# Designing a nanobody against a Crinkler effector domain

The target is a Crinkler effector protein N-terminal domain-containing protein from Glomeromycetes.

Target sequence: MSVVISGTPIALFCLVRESKAPFKITLGRDNDVSDFKKIIKNEKPNDFAKIDIDNIKLWKLNEPVSSENIEELREITLQDNENVTLLIETNDIVDYWTEDQTPLKKSIHVIVELPGK

Starting nanobody, numbered sequentially along the chain: QVQLVESGGGLVQAGGSLRLSCAASGFTVSTYAMAWYRQAPGKEREWVAAINGKKGTTKYADSVKGRFTISRDNAKNTVYLQMNSLKPEDTAVYYCYVSIKRNYWGQGTQVTVSA

This is the structural model for those sequences.
Amino acid sequence: MSVVISGTPIALFCLVRESKAPFKITLGRDNDVSDFKKIIKNEKPNDFAKIDIDNIKLWKLNEPVSSENIEELREITLQDNENVTLLIETNDIVDYWTEDQTPLKKSIHVIVELPGK
Amino acid sequence: QVQLVESGGGLVQAGGSLRLSCAASGFTVSTYAMAWYRQAPGKEREWVAAINGKKGTTKYADSVKGRFTISRDNAKNTVYLQMNSLKPEDTAVYYCYVSIKRNYWGQGTQVTVSA
């Protein structure tokens, strides 16, 4: 299932929870969070092969974490944490990263939470 | 001060219907996307439905498509979840959610579906 990229391009570095290997996702600011989840699954099909995409949670790091400090994210608490924002499926990417925002380079921007974790 | 107050939960037999309400204050529901989540005992909170603020478009988890409808009433500043053809596996505490610079959750409303 392919997703059409829509709007101003943006590159976001994602880290599956407790993973050590971030990955880059490129999409458009007019794409929505449902598109984002589909693109993630398409990029990492083996990692998500048996996972219902609706049960994946995407969390924006409100202050991106340097890729040199990924270990700080290993045990991050997502519930009731003001430093992360749970993405809502019907929002566009631009609702979280505006046209004027360039995501900080060499940083993790999104935590991917799998069911059961 | 953002507040979300859920209501409308209760006990219902399988096949029945309930309508949940999420009364919002401190913001206008047509400005921000809102979502319903649910959490069964011993399980993680899972997404159920969402409605976009400005566009009003809706999306649903596959497990509820065709049975649940999210909607809103801007005059009452309230978001609804109409739940039809309820099944025992829909039993959970249902939470309303919005993000406005930070995450806001309501206190939850219990839905129990008996066989």
């Amino acid at each position: 299932m392919s997703v059409v990229i829509s709007g101003t391009p943006i590159a976001l570095f994602c880290l599956v929870r407790e993973s050590k290997a971030p990955f880059k996702i490129t999409l458009g600011r007019d794409n929505d969070v449902s598109d984002f989840k589909k693109i993630i699954k398409n990029e990492k099909p083996n990692d998500f092969a048996k996972i219902d995409i609706d049960n994946i949670k995407l969390w924006k790091l409100n202050e991106p974490v340097s890729s040199e400090n990924i270990e700080e994210l290993r045990e991050i608490t997502l519930q009731d944490n003001e430093n992360v924002t749970l993405l809502i499926e019907t929002n566009d990417i631009v609702d979280y990263w505006t046209e004027d925002q360039t995501p900080l380079k060499k940083s993790i921007h999104v935590i991917v939470e799998l069911p059961g974790k | 001060q953002v507040q979300l107050v859920e209501s409308g939960g209760g006990l219902v037999q399988a096949g029945g219907s309930l309508r949940l309400s999420c009364a919002a204050s401190g913001f206008t529901v047509s400005t921000y996307a809102m979502a319903w989540y649910r959490q069964a005992p011993g399980k993680e909170r899972e997404w159920v439905a969402a409605i976009n603020g400005k566009k009003g478009t809706t999306k649903y988890a596959d497990s509820v498509k065709g049975r649940f409808t999210i909607s809103r009433d801007n005059a009452k500043n309230t978001v609804y979840l109409q739940m039809n053809s309820l099944k025992p596996e829909d039993t959970a505490v249902y939470y309303c959610y919005v993000s406005i610079k930070r995450n806001y959750w309501g206190q939850g409303t219990q839905v129990t579906v008996s066989a």

All structures and outcomes here are computed predictions, and none has been measured in the lab.

1. Say we engineer S99H into the binder: gain, loss, or no real change in binding? A predicted loss. S99, in the binder's CDR3 loop, only grazes the target's T85 and I88. Histidine replaces its small hydroxyl group with a ring, which may need more room than this spot offers. The variant cannot be placed on the target with confidence, so its new contacts are unknown. The starting nanobody remains the running best.

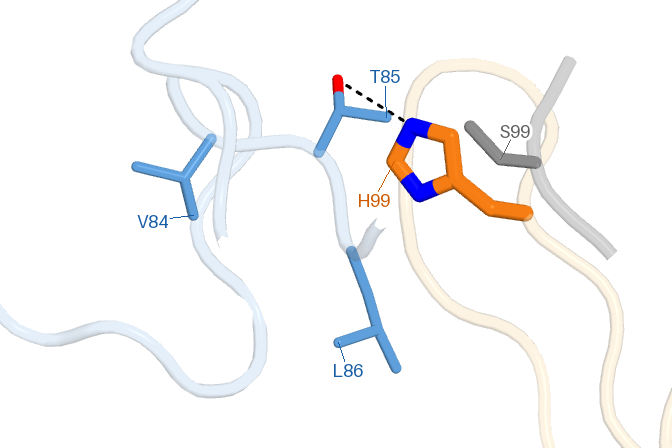
S99H, with the old side chain in gray, the new one in orange and the target's V84, T85 and L86 in blue. Throughout, dashed lines are the polar contacts of just the one model drawn; the text counts only contacts that most of the models share.

2. If T58P were adopted, would it be worth keeping? No, predicted binding declines with it. The binder's T58 sits in CDR2, in slight contact with the target's T90, and the proline variant has no reliable pose. Proline restricts the backbone and removes its amide hydrogen, so the cost may lie more in the shape of CDR2 than in that light contact.

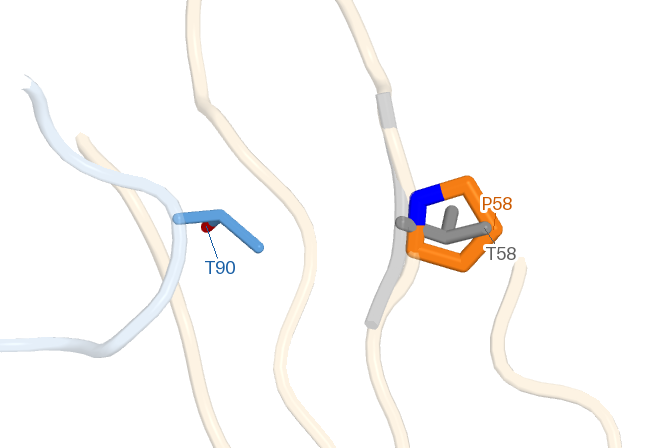
T58P, shown with the target's T90.

3. Does A50L favour binding or disfavour it? The prediction is that it disfavours it. A50, in the binder's CDR2, just reaches the target's I88 and T90. A longer hydrophobic side chain could in principle build on those contacts, but with leucine no convincing complex emerges. A plausible reading is that the space fits a methyl group and little more.

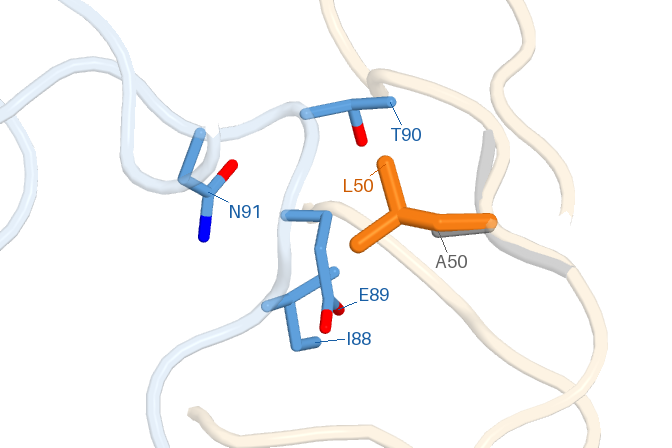
A50L laid onto the earlier design's pose, with the target's I88, E89, T90 and N91.

4. Suppose we put K101Y into the binder: does binding rise, fall or hold steady? It is predicted to fall. K101 in CDR3 makes only glancing contact with the target's N62. The swap trades a flexible, positively charged side chain for a neutral aromatic one and leaves the binding arrangement uncertain. So faint an original contact does not explain the loss.

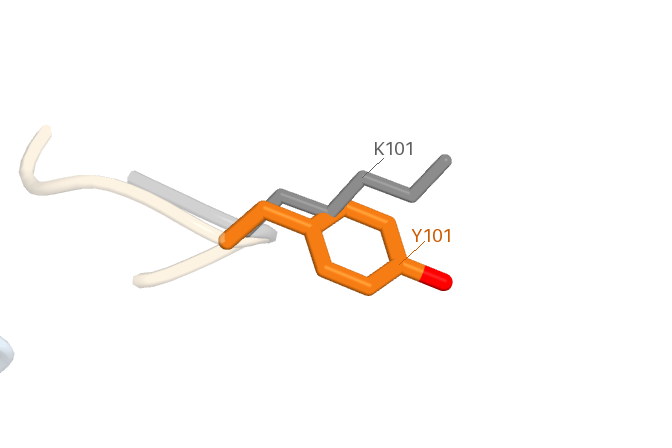
K101Y, with no target residue close enough to be drawn.

5. Would K55H be worth keeping for binding purposes? No, computed binding drops with it. The binder's K55, in CDR2, forms a salt bridge with the target's D92. Histidine is shorter than lysine and mostly uncharged at neutral pH, so it probably cannot maintain that pairing, though the variant's modelled position is too doubtful to confirm this.

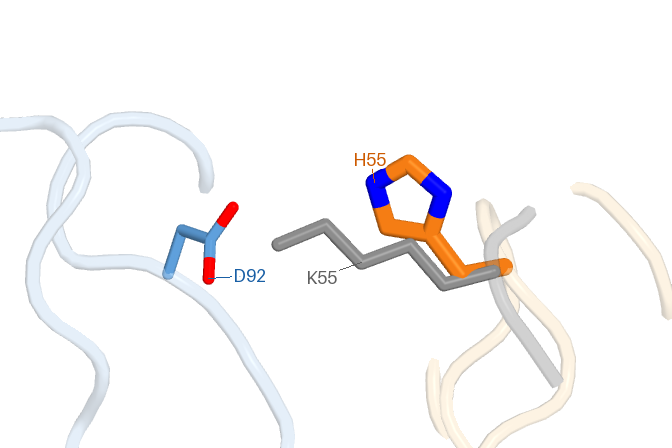
K55H, shown with the target's D92.

6. Does N103K work for binding or against it? Against it, by the prediction. N103 in CDR3 hydrogen-bonds to the target's backbone at V84 and L86. Asparagine's short amide can both donate and accept hydrogen bonds, which suits an exposed strand, whereas lysine is longer and can only donate. The variant finds no dependable pose, perhaps because that match is lost.

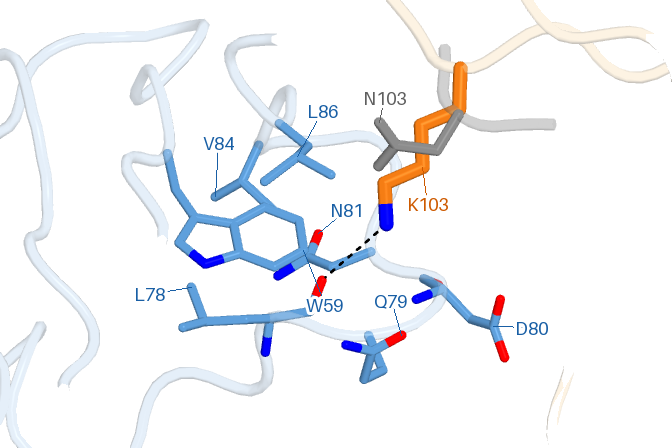
N103K, with target residues including W59, Q79, N81, V84 and L86.

7. Say we introduce I100V: gain, loss, or no real change? A predicted gain. Neither isoleucine nor the smaller valine keeps a consistent contact with the target from this CDR3 position. Elsewhere, the binder's framework residue E44 loses its hydrogen bond to the backbone of the target's G116. The contacts do not explain the improvement, although a smaller side chain might let the loop settle differently. I100V is carried forward in the new running best.

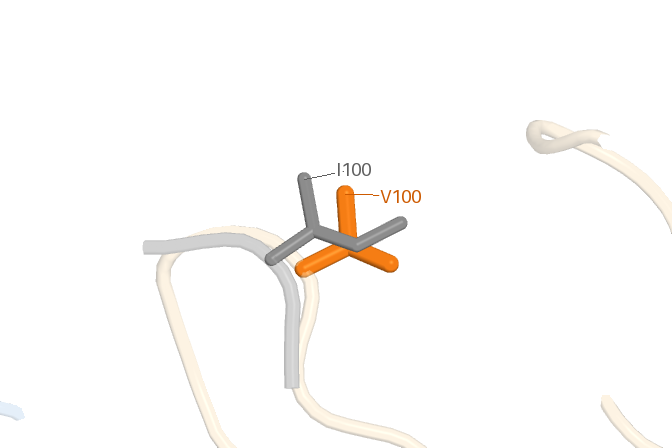
I100V, with no target residue near enough to appear.

8. If we adopted T57Q, would it earn its place? No, predicted binding declines sharply. The binder's T57, in CDR2, lightly brushes the target's T90, and with glutamine there the complex cannot be modelled reliably. Threonine is short and branches close to the backbone, which favours an extended chain. The longer, more flexible glutamine may support that local shape less well.

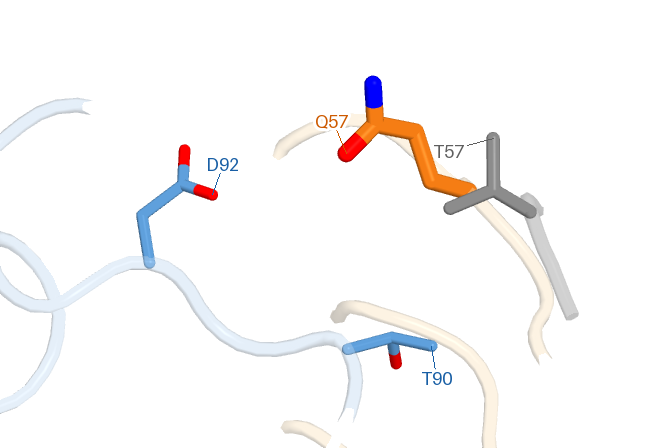
T57Q, shown with the target's T90 and D92.

9. Does A35K favour binding or disfavour it? It strongly disfavours it in the prediction. A35, at the end of the binder's CDR1, is just within reach of the target's I88. Lysine brings both length and charge to a small site beside a hydrophobic side chain. No trustworthy pose results, and crowding or the cost of burying a charge could each be responsible.

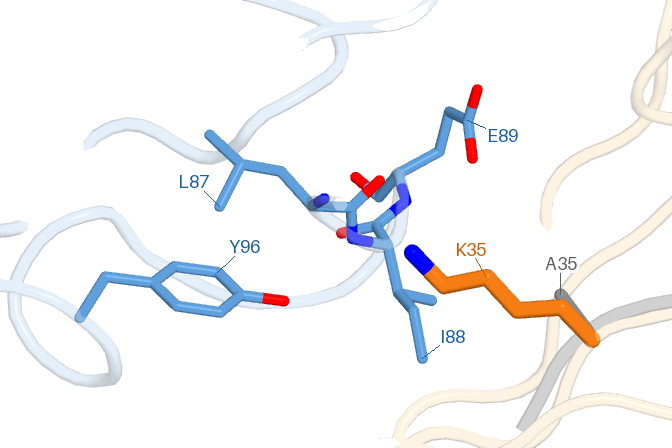
A35K laid onto the earlier design's pose, with the target's L87, I88, E89 and Y96.

10. Suppose we build in K59T: is binding better, worse or much the same? It is predicted to be far worse. The binder's K59, in CDR2, makes a salt bridge with the target's D32 and lies against its S34, E89 and T90. Lysine suits this acidic patch, offering a long stem for packing and a positive tip. Threonine has neither, which likely explains the drop, though its own contacts cannot be established.

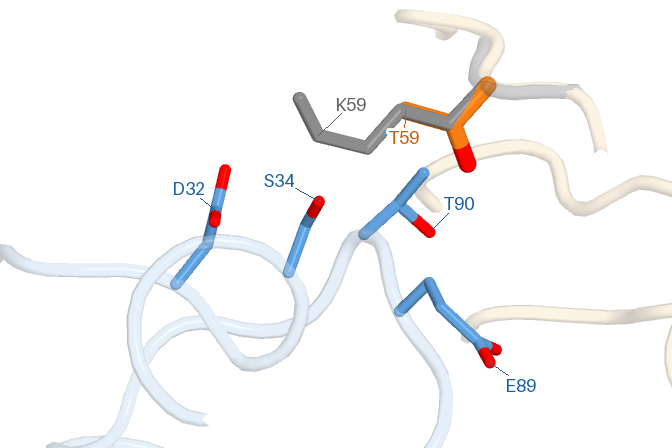
K59T laid onto the earlier design's pose, with the target's D32, S34, E89 and T90.

11. Would R102L be a swap to keep? No, computed binding falls steeply. In the running best, R102 in CDR3 forms a salt bridge with the target's E82. Leucine has no charge or hydrogen-bonding group to offer a carboxylate, and the variant's placement is unresolved. The likely lesson of this round is that the target's E82 prefers a long, positive partner.

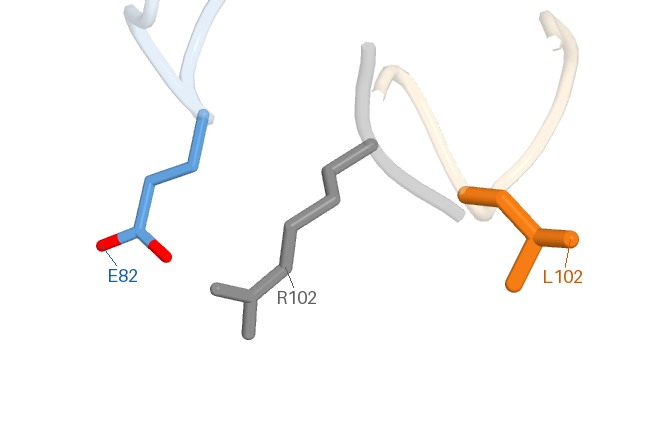
R102L, shown with the target's E82.

12. Does I51L help binding or hinder it? It helps, according to the prediction. This CDR2 residue skims the target's T90 both before and after the swap, so the contacts offer no clear reason. Leucine keeps isoleucine's size and hydrophobic character while moving the branch away from the backbone, which may ease packing within the nanobody. I51L joins I100V in the running best.

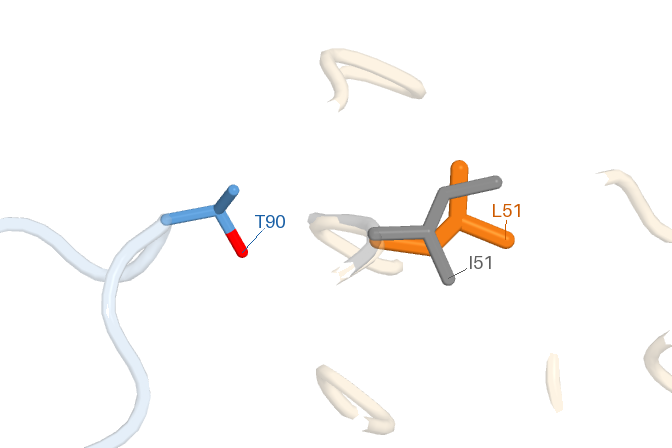
I51L, shown with the target's T90.

13. Say we engineer Y97F into the binder: gain, loss, or no real change? A computed gain. Y97, at the base of CDR3, rests against the target's L86 and I88 and hydrogen-bonds to the backbone of that same L86. Phenylalanine keeps the packing and gives up the hydrogen bond. A hydroxyl must shed water to enter an interface, and here the bond may not repay that cost. The running best now carries I51L/Y97F/I100V.

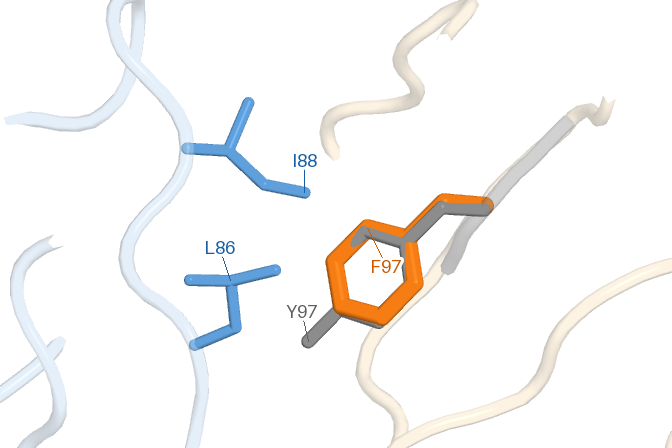
Y97F, shown with the target's L86 and I88.

14. If A50E were adopted, would it be worth keeping? No, predicted binding declines heavily. In the running best, A50 in CDR2 sits against the target's T90, while the glutamate variant has no well-defined position on the target. Both leucine and glutamate lose here despite their different chemistry, which suggests that size is the shared problem. A negative charge near the target's E89 may add to it.

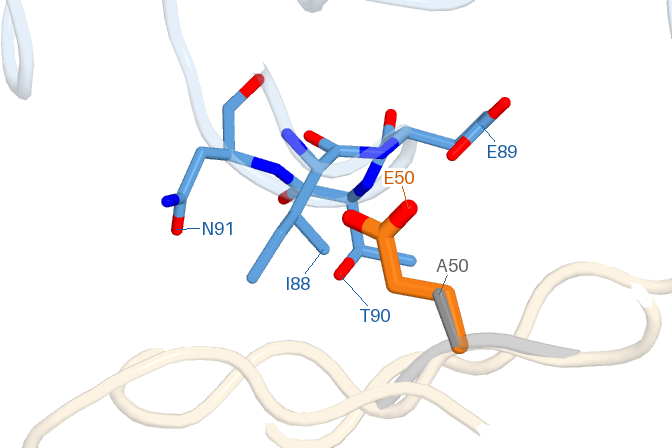
A50E laid onto the earlier design's pose, with the target's I88, E89, T90 and N91.

15. Does A33D favour binding or disfavour it? It is predicted to disfavour it by a wide margin. The binder's A33, in CDR1, presses its methyl group against the target's I88. Aspartate would put a strongly hydrated carboxylate beside that nonpolar side chain. This mismatch is the probable cause, although the variant's complex is too uncertain to show it directly.

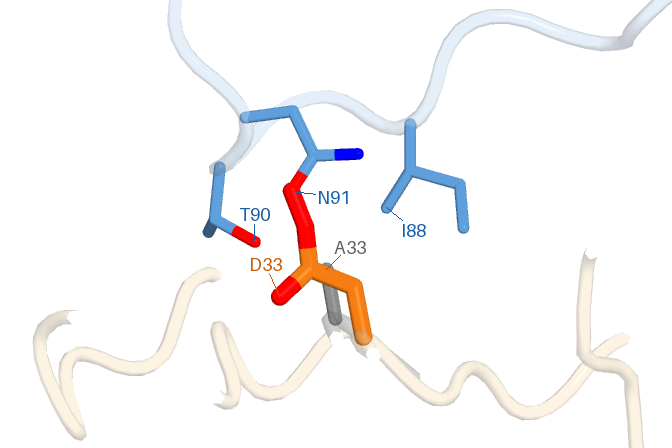
A33D, shown with the target's I88, T90 and N91.

16. Suppose we make the swap M34V: does binding rise, fall or hold steady? It is predicted to rise. Methionine and valine alike make only marginal contact with the target's I88 from this CDR1 position, so the contacts leave the gain unexplained. This side chain usually points into a nanobody's core, where a compact, strand-favouring valine might steady the neighbouring A33. M34V is kept in the running best.

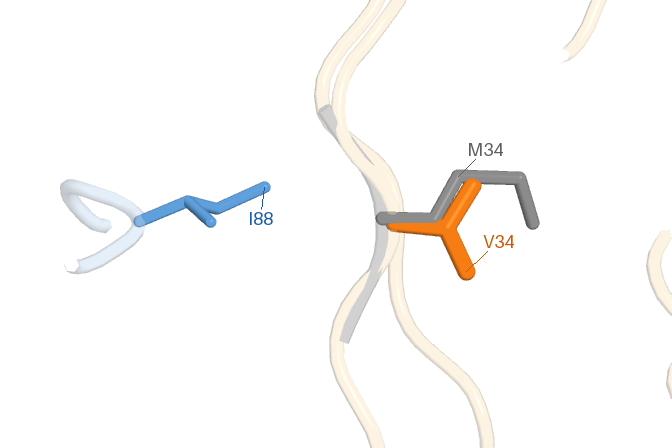
M34V, shown with the target's I88.

The best design overall carries M34V/I51L/Y97F/I100V. It is predicted to bind far better than the starting nanobody, and its interface is modelled with confidence.

Final sequence: QVQLVESGGGLVQAGGSLRLSCAASGFTVSTYAVAWYRQAPGKEREWVAALNGKKGTTKYADSVKGRFTISRDNAKNTVYLQMNSLKPEDTAVYYCFVSVKRNYWGQGTQVTVSA

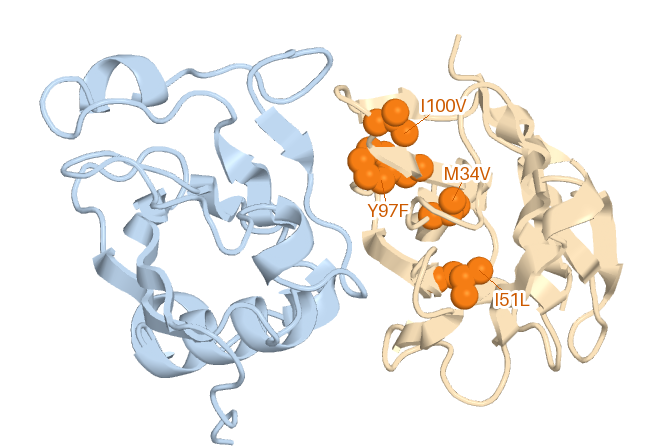
The whole final complex, with the target in pale blue, the binder in pale orange and the side chains of M34V/I51L/Y97F/I100V as orange spheres.

So what does this target want from a binder? The predictions favour nonpolar cover for the target's L86 and I88. The binder's F97 lies against both and does better there than tyrosine. Its small A33 meets the target's I88, and its framework aromatics Y37 and W105 meet the target's L86. Alongside them, the binder's N103 supplies a short amide that bonds to the target's backbone at V84 and L86.

Around that patch, the predictions favour long, positive side chains facing the target's acids: the binder's K55 for D92, K59 for D32 and R102 for E82. In the final design, the lysines form salt bridges, while the arginine makes a packing contact. The binder's N52 also hydrogen-bonds to the target's T90 and N91, and its W47 lies against the target's D54 and E89, bonding to the latter. Like Y37 and W105, these two binder residues are never swapped, so their importance is inferred from contacts alone.

The predictions argue against larger side chains at the binder's A33, A35 and A50, particularly charged ones, and against removing its positive partners or replacing N103 with lysine. Even light contacts are no guarantee of freedom, as T57Q, T58P, S99H and K101Y show. What they favour is keeping the charge pairs and small alanines in place while making conservative hydrophobic swaps at binder positions 34, 51, 97 and 100.